Interviewer: The target is a protein of unknown function, DUF3310, from Negativicutes, possibly just one domain of it.

Its sequence is: MNDVNHPNHYTWRGTECTKAVEIMTSGASGADAMYIGNIVKYLYRYPAKGTPLKDLMKAKQYLDFLITNQEVKAGTKNHGERQ

The starting design, a 94-residue minibinder, is: DIIKFLKILLKILKVILKNAPDDEERQEKLSSLVSQFEPHVEFLEDDAEDGDGEIDPDDVLSAIELFMSILREFVPLTPEQEKELKEFVKKYFD

A model of the two together, with the target as the first chain:
């Protein structure tokens, strides 16, 4: 059943997207958890949404955000480097 | 318009960063947060132009959380104050 609170693109795999997000973000915190959650969401829904390439590109963008955050934490990102 | 609002915030943050004190550690952290926030605002802008005109609330929430991270560098907040501020900002989008 598709309704406003549980659209098909978040339920179509037989398990709710929120559950997948919960599993994949366990043990992460702050910005990392947020980026991971968005990556999982877009990978979950792209086959069932009318613009699958757009969703894949969003997942890619959040992965780039996550990678940048890891580089900053590790001290490998130069001050003032541009993306 | 939420995207215009976020762009104004980004511009203000860039001015603050350019004029920040000579605290290299703090300046580097702020620069890193701004460099994450700017592409996020551009991402939301591109999404609004290419899509059905709806902005995904999770994308907006992500931008707000990044802004809150920057704000914490200037104003130490208690967890309760952060919750109140986040709820206030969410009402702006309604």

What does the site look like?

Designer: It is mostly helical. The target offers nonpolar and aromatic surface at M34, Y35, Y62 and F65, hydrogen-bonding groups at N38 and Y42, and positive charges at K41, R45, K54 and K58. The binder meets these with its second and third helices and the loop between them. Every structure and effect on binding here comes from computation, with nothing measured. Each variant is compared with the parent, the best design so far.

Interviewer: What happens with the binder swaps S62T and S69L?

Designer: The variant comes out ahead in the prediction and becomes the parent. Both positions lie in helix 3. T62 keeps serine's hydrogen bond to the target's N38 and adds packing against M34, while L69 brushes the target's G30, A31 and M34, where serine had no lasting contact. Extra nonpolar contact probably helps, though either swap could be responsible.

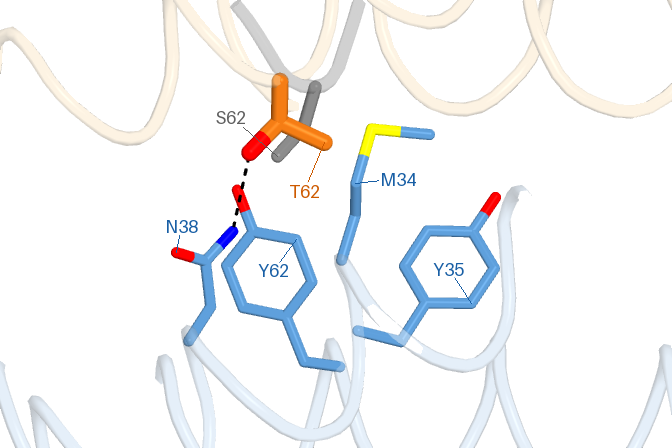
S62T is shown with the old side chain gray, the new one orange, and target residues M34, Y35, N38 and Y62 blue. Each close-up shows one of several predicted models, with close polar atoms joined by dashes; only those that persist from model to model count as bonds in the text.

Interviewer: What about H40L with D59Y?

Designer: Predicted affinity is far lower, so the parent stays. In the parent, H40 in helix 2 rests against the target's Y62, and D59 in helix 3 hydrogen-bonds to the target's Y42 and Y62 and pairs with K58. The variant cannot be placed reliably. Losing that aspartate's network is a plausible cause.

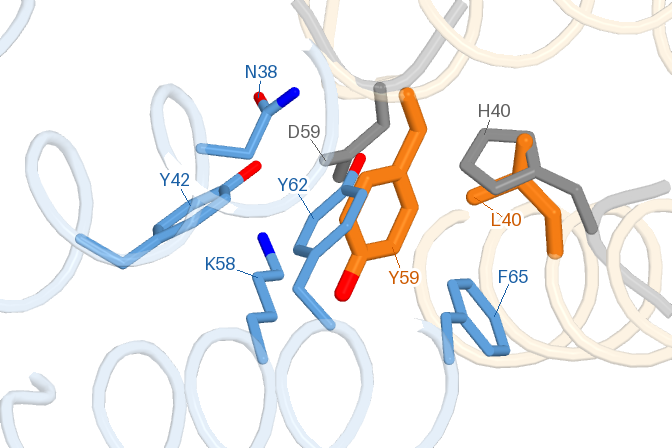
D59Y and H40L appear with target residues N38, Y42, K58, Y62 and F65.

Interviewer: And Q36F with D56V?

Designer: They are predicted to destabilize the complex greatly, and the binding geometry becomes uncertain. The parent's Q36, in helix 2, hydrogen-bonds to the target's N69, while D56, in the loop, forms salt bridges with the target's K41 and R45. Neither nonpolar replacement can make those bonds.

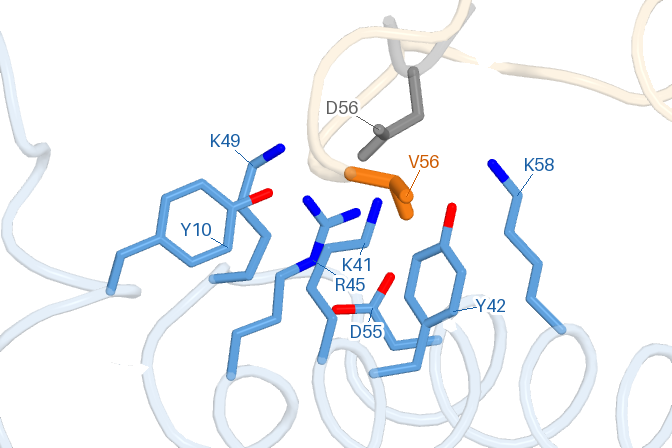
D56V is overlaid on the parent's pose, near target residues K41, Y42 and R45.

Interviewer: How do E28R and D50S fare?

Designer: Predicted affinity is about the same, and neither is kept. Neither E28 in helix 2 nor D50 in the loop holds the target consistently. R28 lands near the target's R82, a like charge, with no evident net cost.

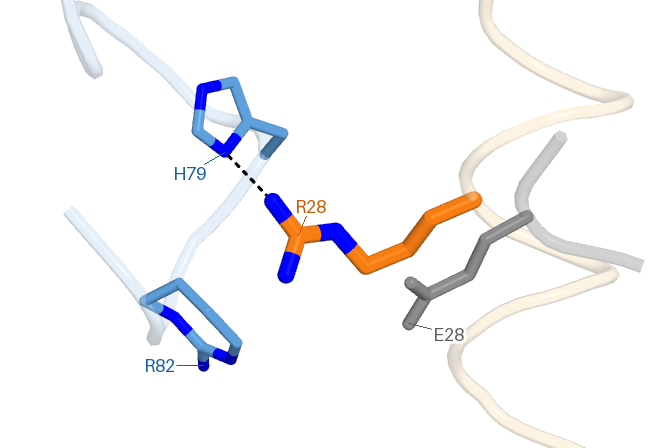
E28R is drawn with target residues H79 and R82.

Interviewer: What do D52V and L69F do?

Designer: The variant comes out roughly level in the prediction, so the parent stands. F69 sits more fully against the target's G30 and M34. In the loop, V52 makes a backbone hydrogen bond to the target's K54, which D52 only grazed, and D50 gains a salt bridge to that lysine. The contacts don't explain why these additions bring no gain.

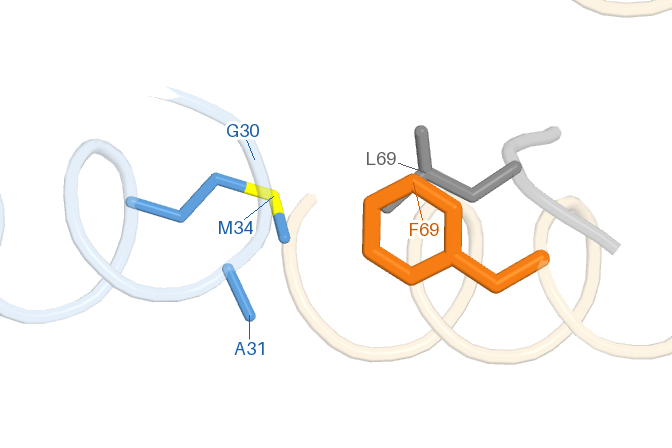
L69F is shown beside target residues G30, A31 and M34.

Interviewer: What about Q36H and D56L?

Designer: This pair falls far behind in the prediction, with no dependable placement. Leucine is close to aspartate in size but cannot form salt bridges with the target's K41 and R45. Histidine may also fail to reproduce glutamine's hydrogen bond to the target's N69.

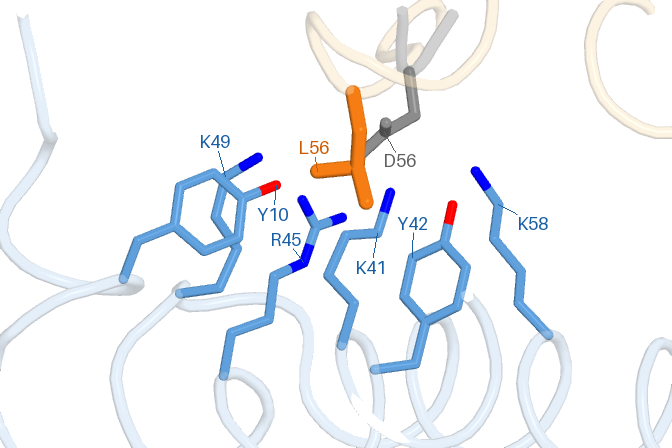
D56L is overlaid on the parent's pose, with target residues K41, Y42 and R45.

Interviewer: E54Q and D58N turn two acids into amides. What follows?

Designer: Predicted affinity is lower. E54 in the loop and D58 in helix 3 lose their salt bridges to the target's K49 and K41, respectively. The binder shifts: Q54 hydrogen-bonds to the backbone of the target's V4, and N58 skims T18. The binder's D47 also loses its bridge to the target's K54. The charges may help hold the binder in register.

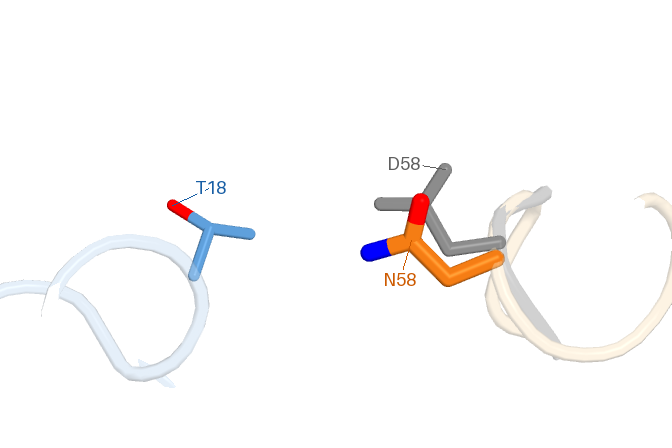
D58N appears near target residue T18, with the parent overlaid on the new pose.

Interviewer: And P39E with D56E?

Designer: Predicted affinity is essentially unchanged, and the parent remains. E56 still pairs with the target's R45 but trades K41 for K49. In helix 2, E39 lies against the target's F65, which proline only grazed. This suggests that position 56 tolerates a longer side chain if it stays acidic.

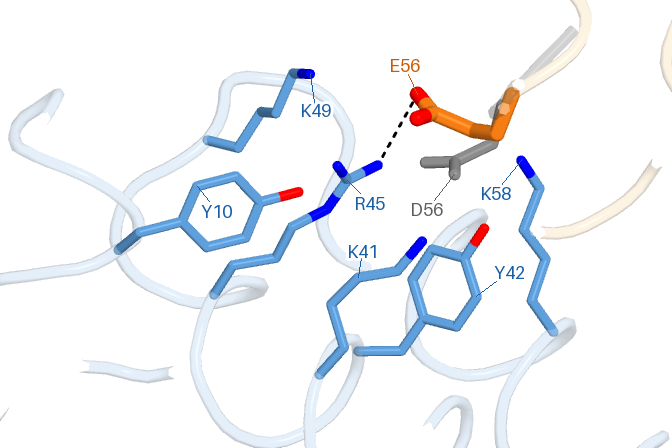
D56E is shown among target residues including K41, R45 and K49.

Interviewer: What comes of F43E and D58K?

Designer: They are predicted to destabilize the complex severely, leaving no trustworthy pose. The parent's F43, in helix 2, covers the target's K58, Q61, Y62 and F65, a largely nonpolar packing role that suits glutamate poorly. D58K puts a positive charge where the binder faced the target's K41. Either could do the damage.

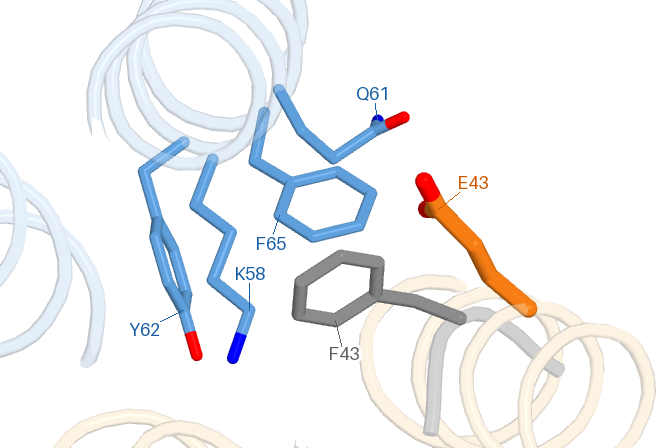
F43E is overlaid on the parent's pose, beside target residues K58, Q61, Y62 and F65.

Interviewer: How about D52T and D56P, both in the loop?

Designer: The variant comes out behind in the prediction, and its placement is unclear. D52 has little contact to lose, only a light touch on the target's K54. Proline at 56 removes the charge that meets the target's K41 and R45, and may also constrain the loop.

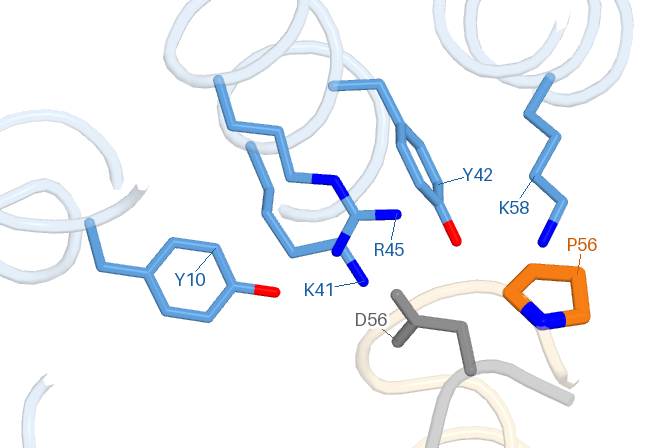
D56P is overlaid on the parent's pose, near target residues K41, Y42 and R45.

Interviewer: And F43Y with L69V?

Designer: Predicted affinity is lower, again without a reliable pose. Tyrosine adds a hydroxyl that may fit poorly around the target's Q61 and Y62, and valine has less reach than leucine toward the target's G30, A31 and M34. Both explanations are tentative.

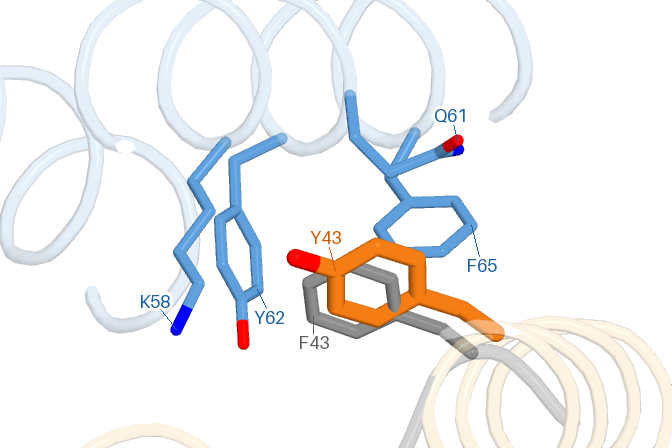
F43Y is drawn with target residues K58, Q61, Y62 and F65.

Interviewer: What happens when E28R comes with H40I?

Designer: The pair is predicted to stabilize the complex, giving a new parent. Histidine packed against the target's Y62, whereas isoleucine reaches both Y62 and F65. The binder's Q36 gains contacts with the target's Y35 and F65, although F43 and D59 lose some packing. R28 has no lasting contact, so a better nonpolar fit at 40 is the likelier explanation, but that swap is never tested alone.

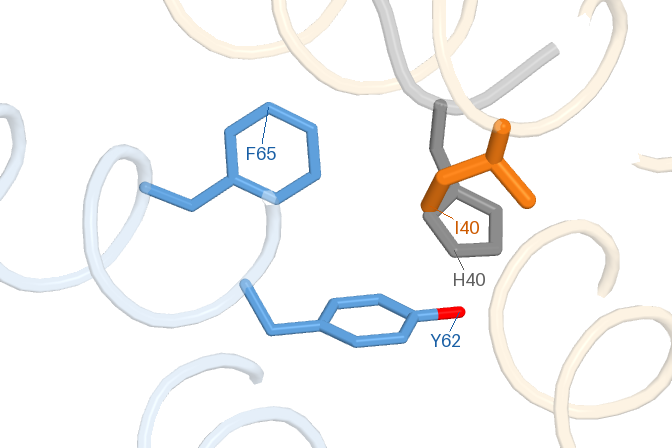
H40I is shown with target residues Y62 and F65.

Interviewer: What do Q36M and D56Y do to this parent?

Designer: They put it far behind in the prediction, with no settled binding geometry. The parent's Q36 now hydrogen-bonds to the target's Y35 and N69, and D56 engages the target's Y42 as well as K41 and R45. Methionine lacks the amide and tyrosine the charge, so both networks probably suffer.

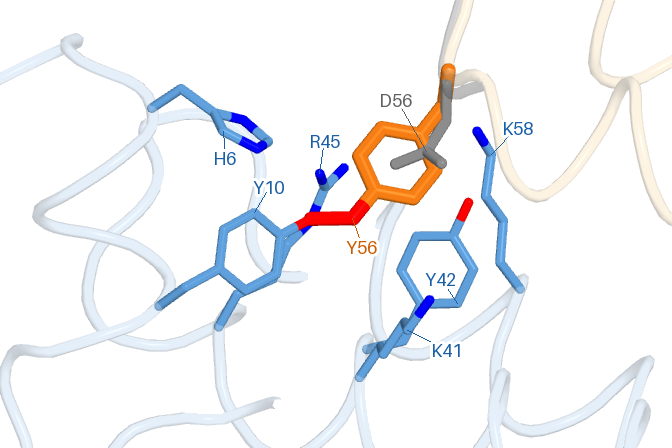
D56Y appears among target residues including K41, Y42 and R45.

Interviewer: How do S32N and D58Y compare?

Designer: Predicted affinity is lower. Position 32, in helix 2, only skims the target's T68 and N69 with either residue. Y58 still lies against the target's K41 but loses the salt bridge, which suggests that packing there cannot replace charge.

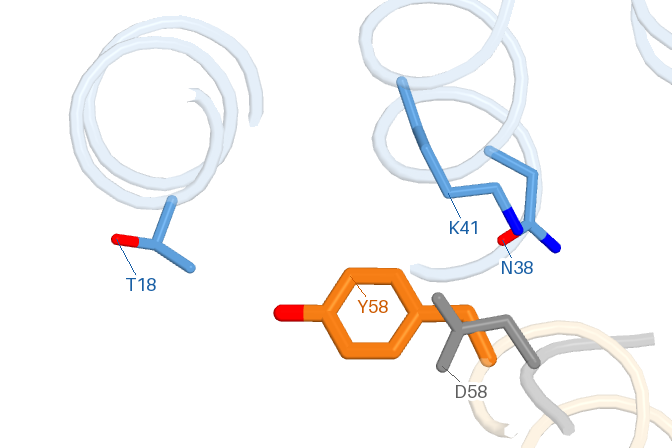
D58Y is drawn with target residues T18, N38 and K41.

Interviewer: What about P39V and D56Q?

Designer: They are predicted to destabilize the complex substantially. V39 keeps proline's contact with the target's F65 but not Q61. Q56 loses the bonds to the target's K41, Y42 and R45, and merely brushes Y10. The binder shifts, and new salt bridges from its D46 and D47 apparently fail to compensate. Polarity without charge seems insufficient at 56.

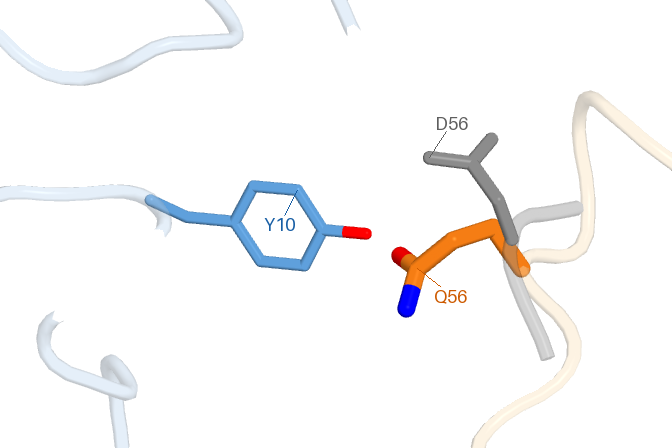
D56Q appears near target residue Y10, with the parent overlaid on the new pose.

Interviewer: And R28E with Q36L?

Designer: Predicted affinity is much lower. Neither residue at 28 makes steady contact. L36 only grazes the target's A31 and Y35, giving up glutamine's hydrogen bonds to Y35 and N69 and its packing against F65. With the binder's D56 intact this time, the result points toward Q36 mattering in its own right.

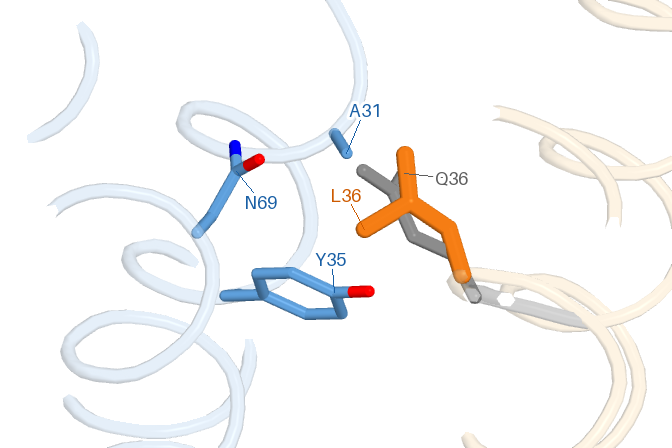
Q36L appears with target residues A31, Y35 and N69, with the parent overlaid on the new pose.

Interviewer: What follows from P39G and Q81E?

Designer: The variant comes out ahead in the prediction, and both swaps carry forward. G39 just touches the target's F65, where proline packed against Q61 and F65, and position 81 in helix 4 makes no regular contact. Elsewhere, the binder's E54 gains a salt bridge to the target's K49, and D59 packs against the target's Y42. Removing proline may let helix 2 settle differently, but contacts at the swapped positions don't explain the gain.

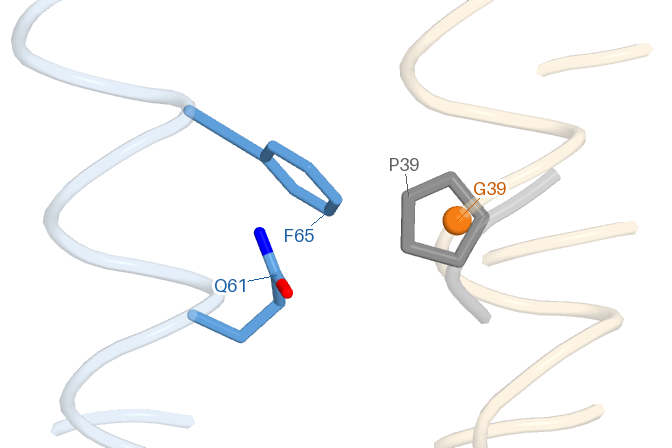
P39G is shown beside target residues Q61 and F65.

Interviewer: How about D56L with T62V?

Designer: This variant ends up far behind in the prediction. L56 rests against the target's Y42 but forfeits the salt bridges to K41 and R45. V62 keeps threonine's packing against the target's M34 and Y35, yet has no hydroxyl for N38, which gains a hydrogen bond from the binder's D59. Either polar loss could account for the drop.

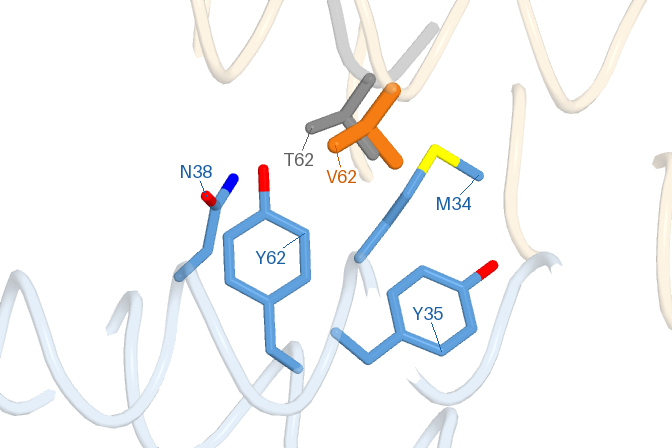
T62V is drawn with target residues M34, Y35, N38 and Y62.

Interviewer: And F43M with F93A?

Designer: Predicted affinity is higher, and the variant becomes the parent. M43 covers the target's K58, Q61 and Y62, just as phenylalanine did. Position 93, in helix 4, has no persistent target contact, and D59 loses its packing against the target's Y42. Flexible methionine may fit more comfortably, but the contacts don't reveal which swap helps.

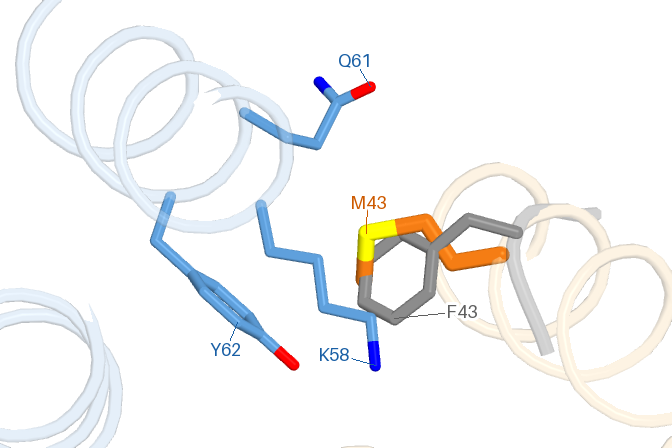
F43M is shown with target residues K58, Q61 and Y62.

Interviewer: Which design is best overall?

Designer: That last variant, which comes out far ahead of the start in the prediction and has a confidently modelled interface. It carries E28R, P39G, H40I, F43M, S62T, S69L, Q81E and F93A.

Its sequence is: DIIKFLKILLKILKVILKNAPDDEERQRKLSSLVSQFEGIVEMLEDDAEDGDGEIDPDDVLTAIELFMLILREFVPLTPEEEKELKEFVKKYAD

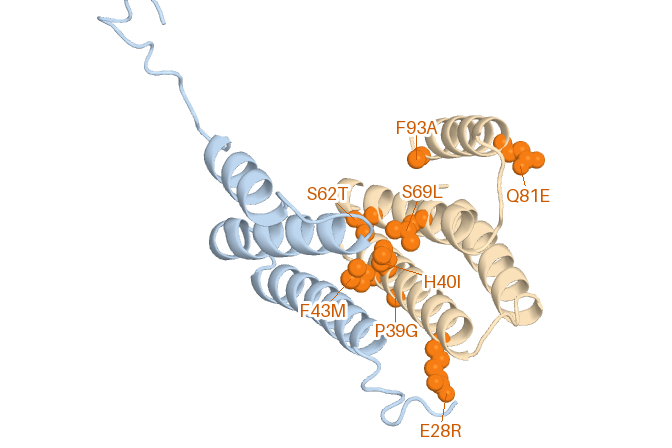
The final complex shows the target in pale blue and the binder in pale orange, with side chains that differ from the start as orange spheres.

Interviewer: So what does this target want from a binder?

Designer: Swaps always come in pairs here, so single-position preferences are inferences. The predictions favor acids facing the target's basic patch: the binder's D47 against K54 and K58, D56 against K41 and R45, D58 against K41, and D59 against K58, with hydrogen bonds to Y42 and Y62. Glutamate appears tolerable at 56.

They also favor side chains that both pack and hydrogen-bond: glutamine at 36 for the target's Y35, F65 and N69, and threonine at 62 for its M34, Y35 and N38. Nonpolar residues fill out the interface, with isoleucine at 40 on the target's Y62 and F65, methionine at 43 along its K58, Q61 and Y62, and leucine or phenylalanine at 69 near its G30.

The changes to avoid, by these predictions, are removing the negative charge at 56, 58 or 59, replacing the glutamine at 36, and adding a charge or hydroxyl at 43. Extra packing is favored where it leaves those salt bridges and hydrogen bonds in place.